# Mutating a minibinder against a Prevotella transglycosylase SLT domain-containing protein

Target sequence: MRIIRVLTVGILMVLASNSASAETAAKIKNFNWRPVMDAITQVESKGNAKAKNGPHAGILQISHHVVAECNNILKAKGSKRRYTMADRFSPEKSREMFVLFQSKYNKANNTERAIRMWHGGINFSKSKTQQYYNKVKRFLRN

Starting binder, 66 residues: DMSLKELKKAYKKTKKKFKKLAKKLGPKKAEAIFGDGPWDDNLDKLFDLKMDMENLKDLIKEEEAK

A model of the two together, with the target as the first chain:
Amino acid sequence: MRIIRVLTVGILMVLASNSASAETAAKIKNFNWRPVMDAITQVESKGNAKAKNGPHAGILQISHHVVAECNNILKAKGSKRRYTMADRFSPEKSREMFVLFQSKYNKANNTERAIRMWHGGINFSKSKTQQYYNKVKRFLRN
Amino acid sequence: DMSLKELKKAYKKTKKKFKKLAKKLGPKKAEAIFGDGPWDDNLDKLFDLKMDMENLKDLIKEEEAK
């Protein structure tokens, strides 16, 4: 129920009569990141919640940069909640951080941006992220 | 909610923990919390302490602004 269901209520308040406009608003508010996160998880860690590779940890291989930025986003929203480095080893918390990161830096819920940005950062190079993007795409087709 | 006095006490405690761990690691390794170099559990702990200090500073500023 929680946060996503609150967003669903917000979608109902978008009084757009145009079906394309309503579909776009629903996509933005109710976008299901889970298939994208599952695909990234396969490439990053193969689902191993204990995976650690240098500065990256957990199923989504979260770095300290992502933890810090998620906390900046929470602070900007007036929340006193904060993530820790240990939270990267929680699949649930890692998915929360992924979604929170997309909410600021990917407001259009663009799948290609989400994947490239996860590897190359907010200002990713399209060419330097192409191999990573191709790897993740292989897991999206199912 | 924490009072200003409690926030300042928590800040002092957190800062002492940060300094102790940073000294144990040495300045070169402690600076790695700002980079992408090799990370281990001690750097994760040092980073969390740094973030706790920054959060407490923000809360202290907010409380002092009242």
């Amino acid at each position: 129920m929680r946060i996503i269901r609150v967003l669903t209520v917000g979608i109902l308040m978008v009084l757009a009569s145009n079906s394309a406009s309503a579909e776009t608003a629903a996509k933005i508010k109710n976008f299901n990141w889970r298939p994208v996160m599952d695909a990234i998880t396969q490439v990053e860690s193969k689902g191993n919640a204990k995976a650690k590779n240098g500065p990256h940890a957990g199923i989504l291989q979260i770095s300290h940069h992502v933890v810090a930025e998620c906390n900046n986003i929470l602070k900007a929203k007036g929340s006193k909640r904060r993530y820790t480095m240990a939270d990267r080893f929680s699949p649930e918390k890692s998915r929360e951080m992924f979604v929170l990161f997309q909410s600021k830096y990917n407001k259009a819920n663009n799948t290609e941006r989400a994947i490239r940005m996860w590897h190359g950062g907010i200002n990713f190079s399209k060419s330097k992220t192409q191999q990573y993007y191709n790897k993740v795409k292989r897991f999206l087709r199912n | 909610d924490m009072s200003l006095k409690e926030l300042k006490k928590a800040y002092k405690k957190t800062k002492k923990k940060f300094k102790k761990l940073a000294k144990k690691l040495g300045p070169k390794k402690a600076e790695a919390i700002f980079g992408d170099g090799p990370w281990d559990d001690n750097l994760d702990k040092l980073f969390d302490l740094k973030m706790d200090m920054e959060n407490l500073k923000d809360l202290i500023k907010e409380e002092e602004a009242k």

The site on this SLT domain-containing protein combined helical residues (His64, His65, Ala68, Asn71, Lys75, Met85, Ala86, Arg88) with loop residues (Lys52, Gly54, Pro55, Lys80, Arg82, Thr84). It was rich in positive charge, with nonpolar surface around Met85. The starting binder met it with its third helix and the preceding loop.

All structures and binding effects described here were computed, not measured. Each round mutated the baseline, meaning the best binder so far.

## Round 1: Asp36 to Ser, Asp44 to Tyr, Asp48 to Glu

The binder with these mutations was expected to bind less avidly than the baseline. Loop residue Asp36 had hydrogen-bonded to target His65. On the third helix, Asp44 had formed salt bridges with target Lys52 and Arg88, while Asp48 had bonded to the backbone of target Met85. The variant had no reliable docked structure, and the individual effects could not be separated.

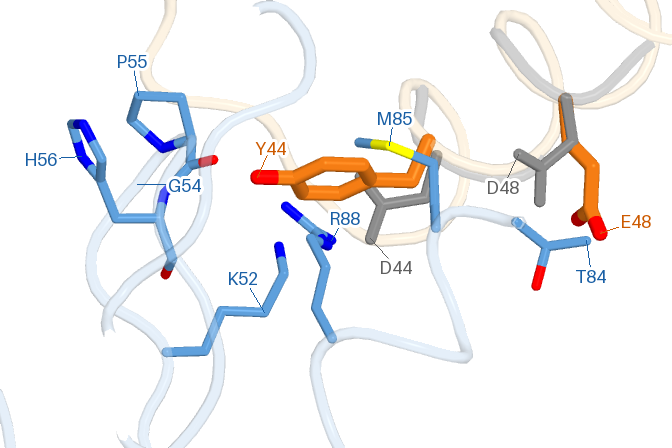
Asp44 to Tyr and Asp48 to Glu near target Lys52, Met85 and Arg88, with old side chains gray, new ones orange and target residues blue. These views use one predicted model apiece and draw its polar contacts as dashes; the text counts only contacts that most of the models share.

## Round 2: Asp36 to Gln, Asp40 to Lys, Asp44 to Tyr

With these mutations, predicted binding weakened, and the binder could not be placed with confidence. Besides losing acids at 36 and 44, it gained a positive charge at 40, where aspartate had grazed target Lys52. Repulsion may have contributed.

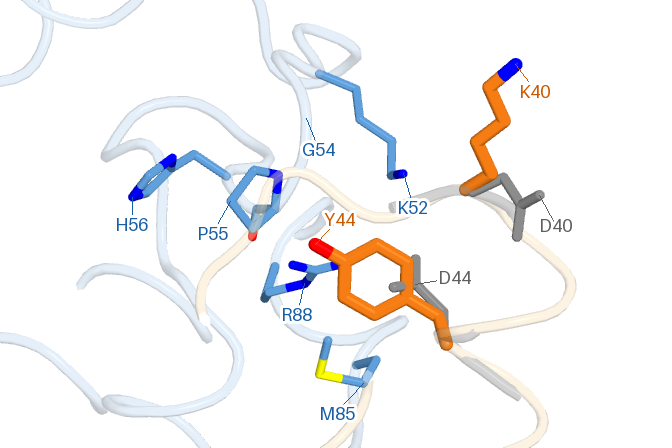
Asp44 to Tyr and Asp40 to Lys near target Lys52 and Arg88.

## Round 3: Trp39 to Met

The Trp39 to Met variant was dropped as a poorer predicted binder. The loop tryptophan had rested against target Pro55, His64 and Met85. No dependable complex emerged, perhaps because the slimmer methionine could not replace that broad ring in this sequence context.

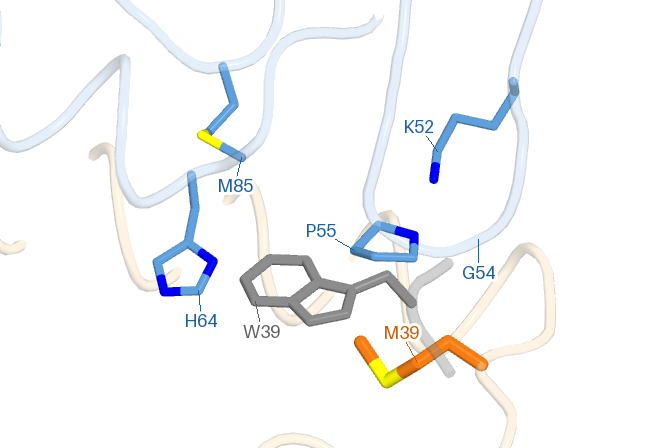
Trp39 to Met beside target Pro55, His64 and Met85.

## Round 4: Asp41 to Gly, Asp44 to Glu, Leu59 to Met

This binder was expected to hold the target less tightly than the baseline, and its placement was uncertain. Asp41 had brushed target Lys52, and Leu59 had leaned on target Lys80. Glutamate kept the charge at 44 but lengthened its reach, while glycine may have loosened the helix. Any of the three changes could have been responsible.

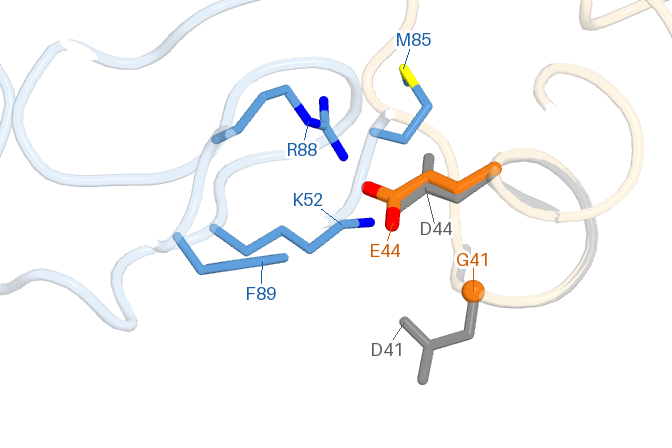
Asp44 to Glu and Asp41 to Gly near target Lys52 and Arg88.

## Round 5: Asp40 to Asn, Asp44 to Asn, Asn55 to Glu

With these mutations, modelled affinity fell and no convincing binding mode remained. The asparagines kept aspartate's shape but removed negative charge near target Lys52 and Arg88. Glutamate at 55 might have suited target Arg82, but its own effect was obscured.

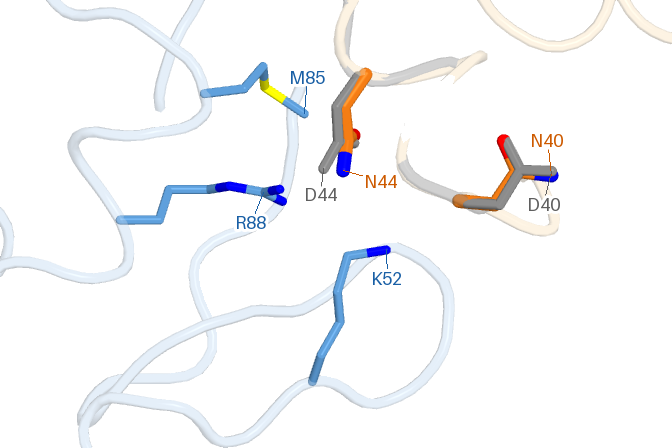
Asp44 to Asn and Asp40 to Asn near target Lys52 and Arg88.

## Round 6: Asn55 to Tyr

The Asn55 to Tyr variant was discarded for weaker predicted binding. Asn55, on the third helix, had lain against target Arg82 and hydrogen-bonded to it. The variant did not dock reliably, suggesting that a long aromatic side chain could not reproduce the compact amide's fit.

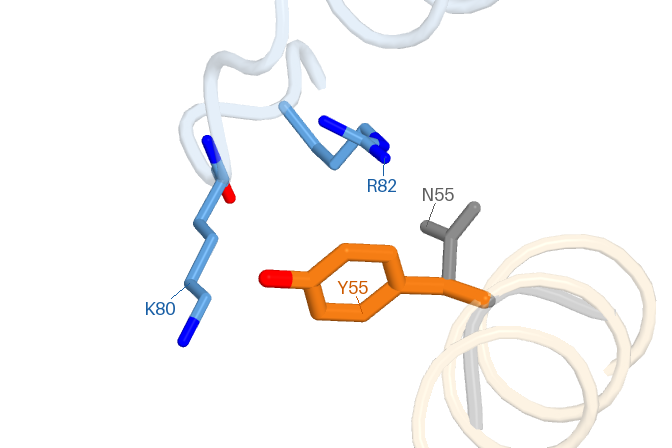
Asn55 to Tyr beside target Lys80 and Arg82.

## Round 7: Asp58 to Ala

The binder with Asp58 to Ala was expected to bind less avidly than the baseline. Alanine could not form the salt bridge that Asp58 had made with target Lys75. The position of the binder became uncertain, so this charge pair probably helped secure the far end of the helix.

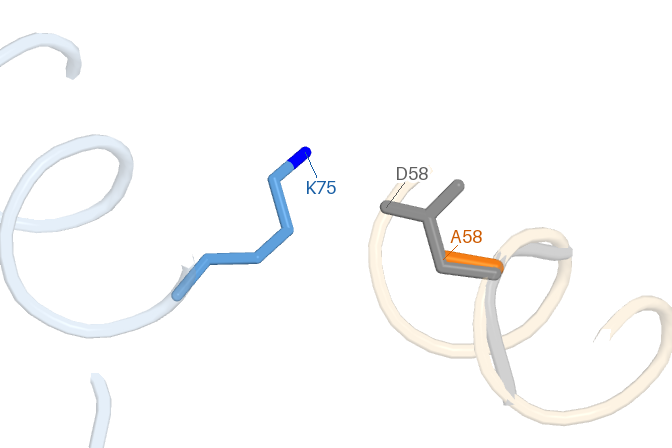
Asp58 to Ala opposite target Lys75.

## Round 8: Asp41 to Lys, Asp44 to Ser, Asp48 to Arg

With these mutations, computed binding declined, and no trustworthy complex formed. Three acids gave way to two bases and a serine, facing target Lys52, Met85 and Arg88. Attraction plausibly turned into repulsion.

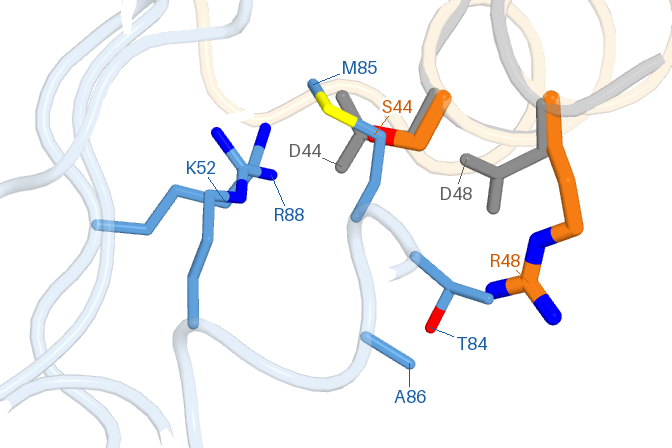
Asp48 to Arg and Asp44 to Ser near target Lys52, Thr84, Met85 and Arg88.

## Round 9: Trp39 to Asn, Asp40 to Ser, Phe47 to Met

This variant offered neither gain nor loss in predicted binding, so the baseline stayed. Asn39 made no persistent contact, Ser40 hydrogen-bonded to target Lys52, and Met47 lay against target His64 and Met85, as phenylalanine had.

The binder also shifted. Its Gly35 and Asp36 lost their hydrogen bonds to target His64 and His65, and its Asn55 stopped packing against target Arg82. Meanwhile its Met51 settled onto target Val67, Ala68 and Met85. The gains apparently balanced the losses.

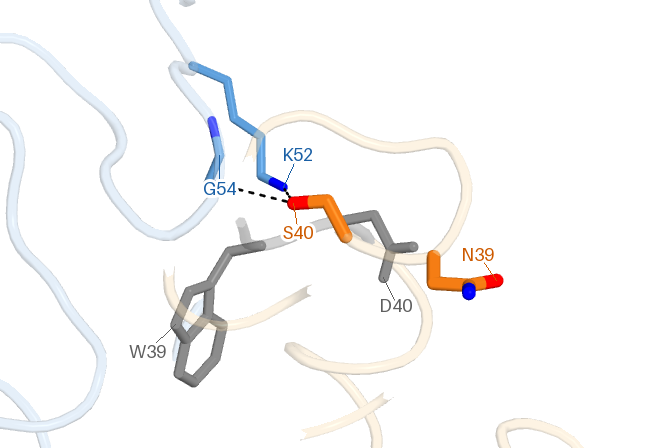
Trp39 to Asn and Asp40 to Ser near target Lys52 and Gly54, with the old binder laid onto the new pose.

## Round 10: Asp44 to Leu

The binder with Asp44 to Leu was expected to bind more weakly than the baseline and had no well-defined placement. Leucine might have preserved contact with target Met85, but could not pair with target Lys52 or Arg88. This single mutation suggested that losing Asp44 also contributed to the earlier setbacks involving it.

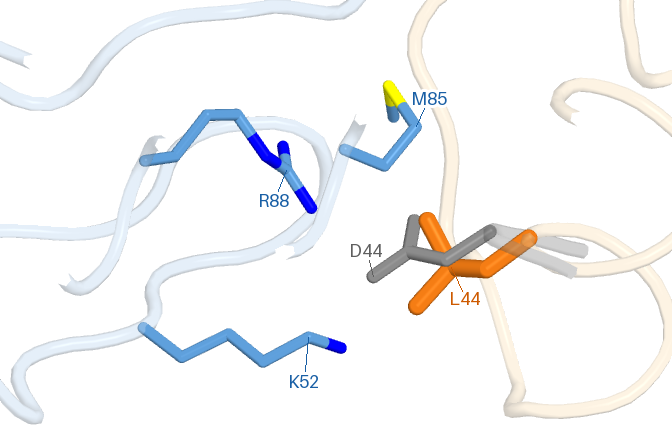
Asp44 to Leu among target Lys52, Met85 and Arg88.

## Round 11: Glu31 to Ala, Trp39 to Met, Met51 to Gln

With these mutations, predicted binding improved, and all three entered the new baseline. Position 31, on the second helix, had no lasting target contact before or after. Met39 kept the contact with target His64, gave up those with Pro55 and Met85, and gained a backbone hydrogen bond with Lys52. Where Met51 had only skimmed target Ala68, Gln51 packed against it and hydrogen-bonded to target Asn71.

Nearby, binder Ile33 and Gly35 gained backbone hydrogen bonds with target His64 and His65 respectively, and binder Pro38 met target Gly54. Since Trp39 to Met alone had been unfavorable, the benefit seemed to depend on one or both companion mutations.

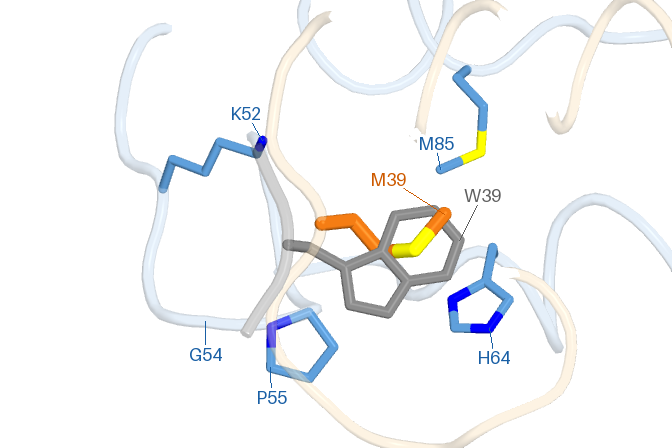
Trp39 to Met beside target Lys52, Gly54, Pro55, His64 and Met85.

## Round 12: Ile33 to Glu, Gly37 to Gln, Asp58 to Gln

This variant was rejected, with far weaker predicted binding and no credible docking. Ile33 had made a backbone hydrogen bond with target His64, and Gly37 had lightly touched target Pro55. Replacing them may have disturbed the loop, while neutral Gln58 could not form a salt bridge with target Lys75.

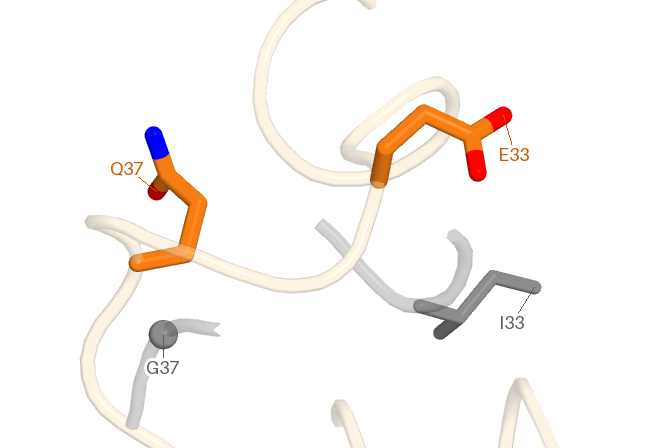
Ile33 to Glu and Gly37 to Gln, with no target residue near enough to be drawn.

## Round 13: Asp58 to Ser

The binder with Asp58 to Ser was expected to bind far less avidly than the baseline, and its placement was unreliable. Asp58 had both packed and paired with target Lys75. Alanine, glutamine and serine all lacked its charge, the likeliest common explanation.

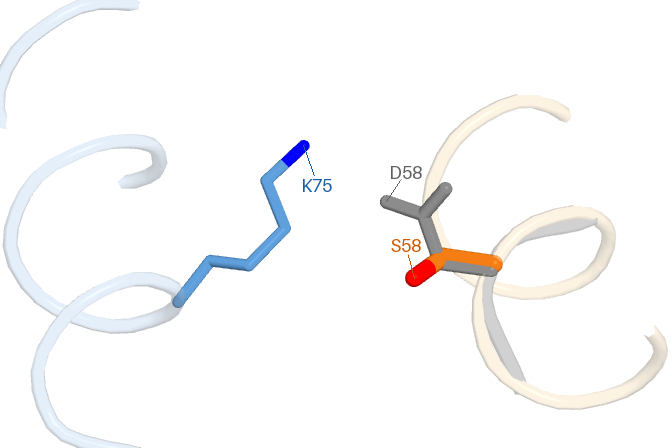
Asp58 to Ser opposite target Lys75.

## Round 14: Met39 to Trp

With Met39 to Trp, modelled binding fell sharply and no dependable complex remained. Methionine had engaged target Lys52 and His64, and the bulky ring perhaps no longer fitted the loop's new contacts. Together with round 3, this reversal showed that the preference at 39 depended on the rest of the binder.

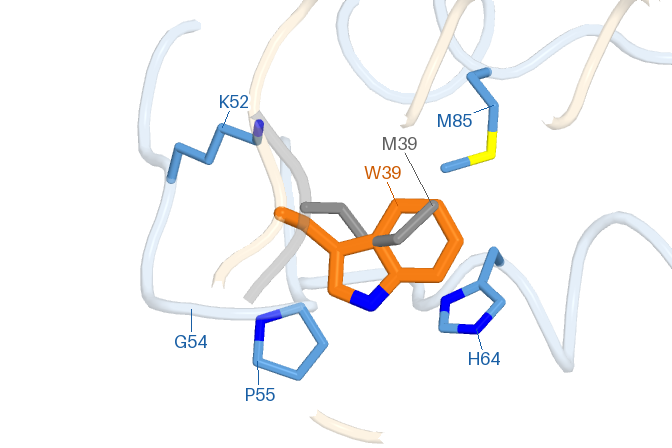
Met39 to Trp near target Lys52, Pro55 and His64.

## Round 15: Leu59 to Ile

The Leu59 to Ile variant was set aside for much poorer predicted binding, with no clear docked position. Leu59 had rested on target Lys80. Isoleucine branches closer to the backbone and may have fitted the helix or that contact less well, though the lost contact hardly explained so large an effect.

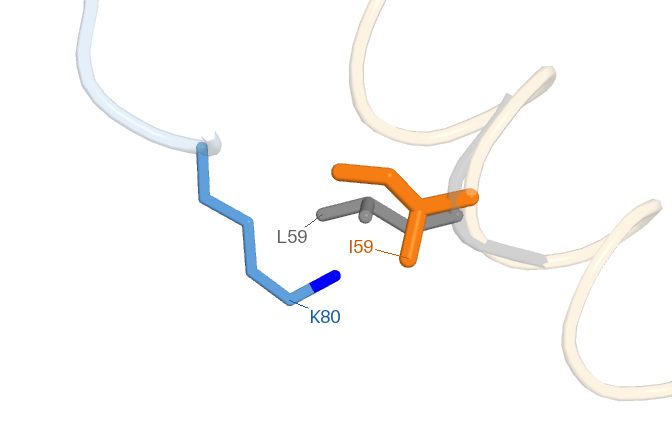
Leu59 to Ile beside target Lys80.

## Round 16: Phe47 to Ala

The binder with Phe47 to Ala was expected to bind far more weakly than the baseline. From the third helix, the ring had covered target His64, Val67, Ala68 and Met85. Alanine gave no reliable complex, probably because it left this patch unfilled, whereas the larger methionine had reached it in round 9.

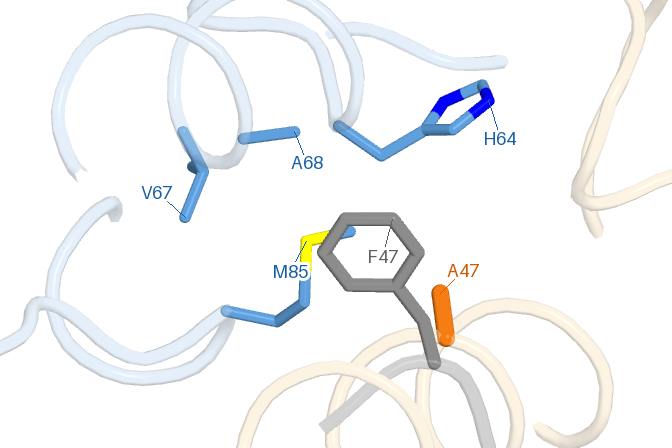
Phe47 to Ala facing target His64, Val67, Ala68 and Met85.

## Round 17: Asp36 to Ile

With Asp36 to Ile, predicted binding strengthened greatly, and the mutation was kept. The hydrogen bond to target His65 disappeared, and isoleucine only brushed target Pro55 and His65, while binder Met39 gained packing against Pro55. These modest changes did not fully explain the gain. Isoleucine may have favored a better loop shape, or spared the cost of stripping water from an acid.

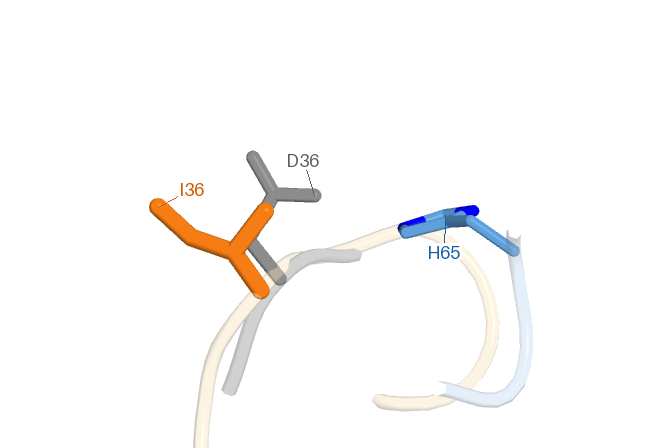
Asp36 to Ile beside target His65.

## The final design

The best design came from round 17 and carried Glu31 to Ala, Asp36 to Ile, Trp39 to Met and Met51 to Gln. It was predicted to bind far better than the starting binder, through a confidently modelled interface.

Final sequence: DMSLKELKKAYKKTKKKFKKLAKKLGPKKAAAIFGIGPMDDNLDKLFDLKQDMENLKDLIKEEEAK

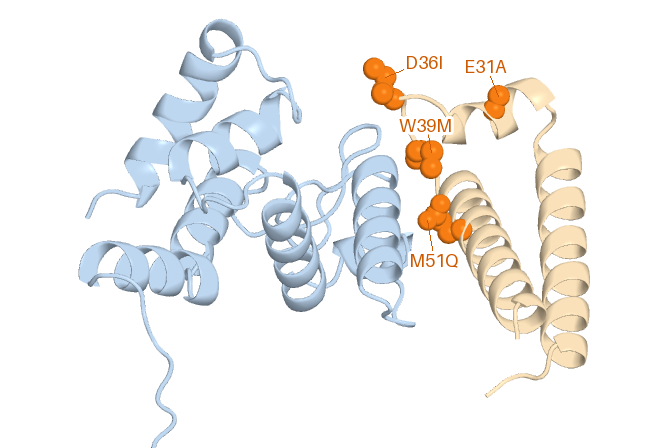
The final complex, with the target pale blue, the binder pale orange and side chains that differ from the start as orange spheres.

## What this target wants from a binder

The predictions favored a helix with acids facing the target's bases: Asp44 for target Lys52 and Arg88, and Asp58 for target Lys75. In the final model, Asp41 also paired with target Lys52 and Asp48 bonded to the backbone of target Met85, though neither was tested alone. Position 47 called for a large nonpolar side chain over target His64 and Met85. Compact Asn55 suited target Arg82, and Leu59 suited target Lys80.

Around the loop, the models favored backbone hydrogen bonds from Ile33 and Gly35 to the target's histidines, isoleucine over aspartate at 36, and methionine at 39 when accompanied by Ala31 and Gln51, the latter resting on target Ala68. They argued against neutralizing Asp44 or Asp58, shrinking Phe47 to alanine, or placing tyrosine at 55 or isoleucine at 59. Adding positive charge near target Lys52 and Arg88 also looked unfavorable, although it was only tried alongside the loss of Asp44.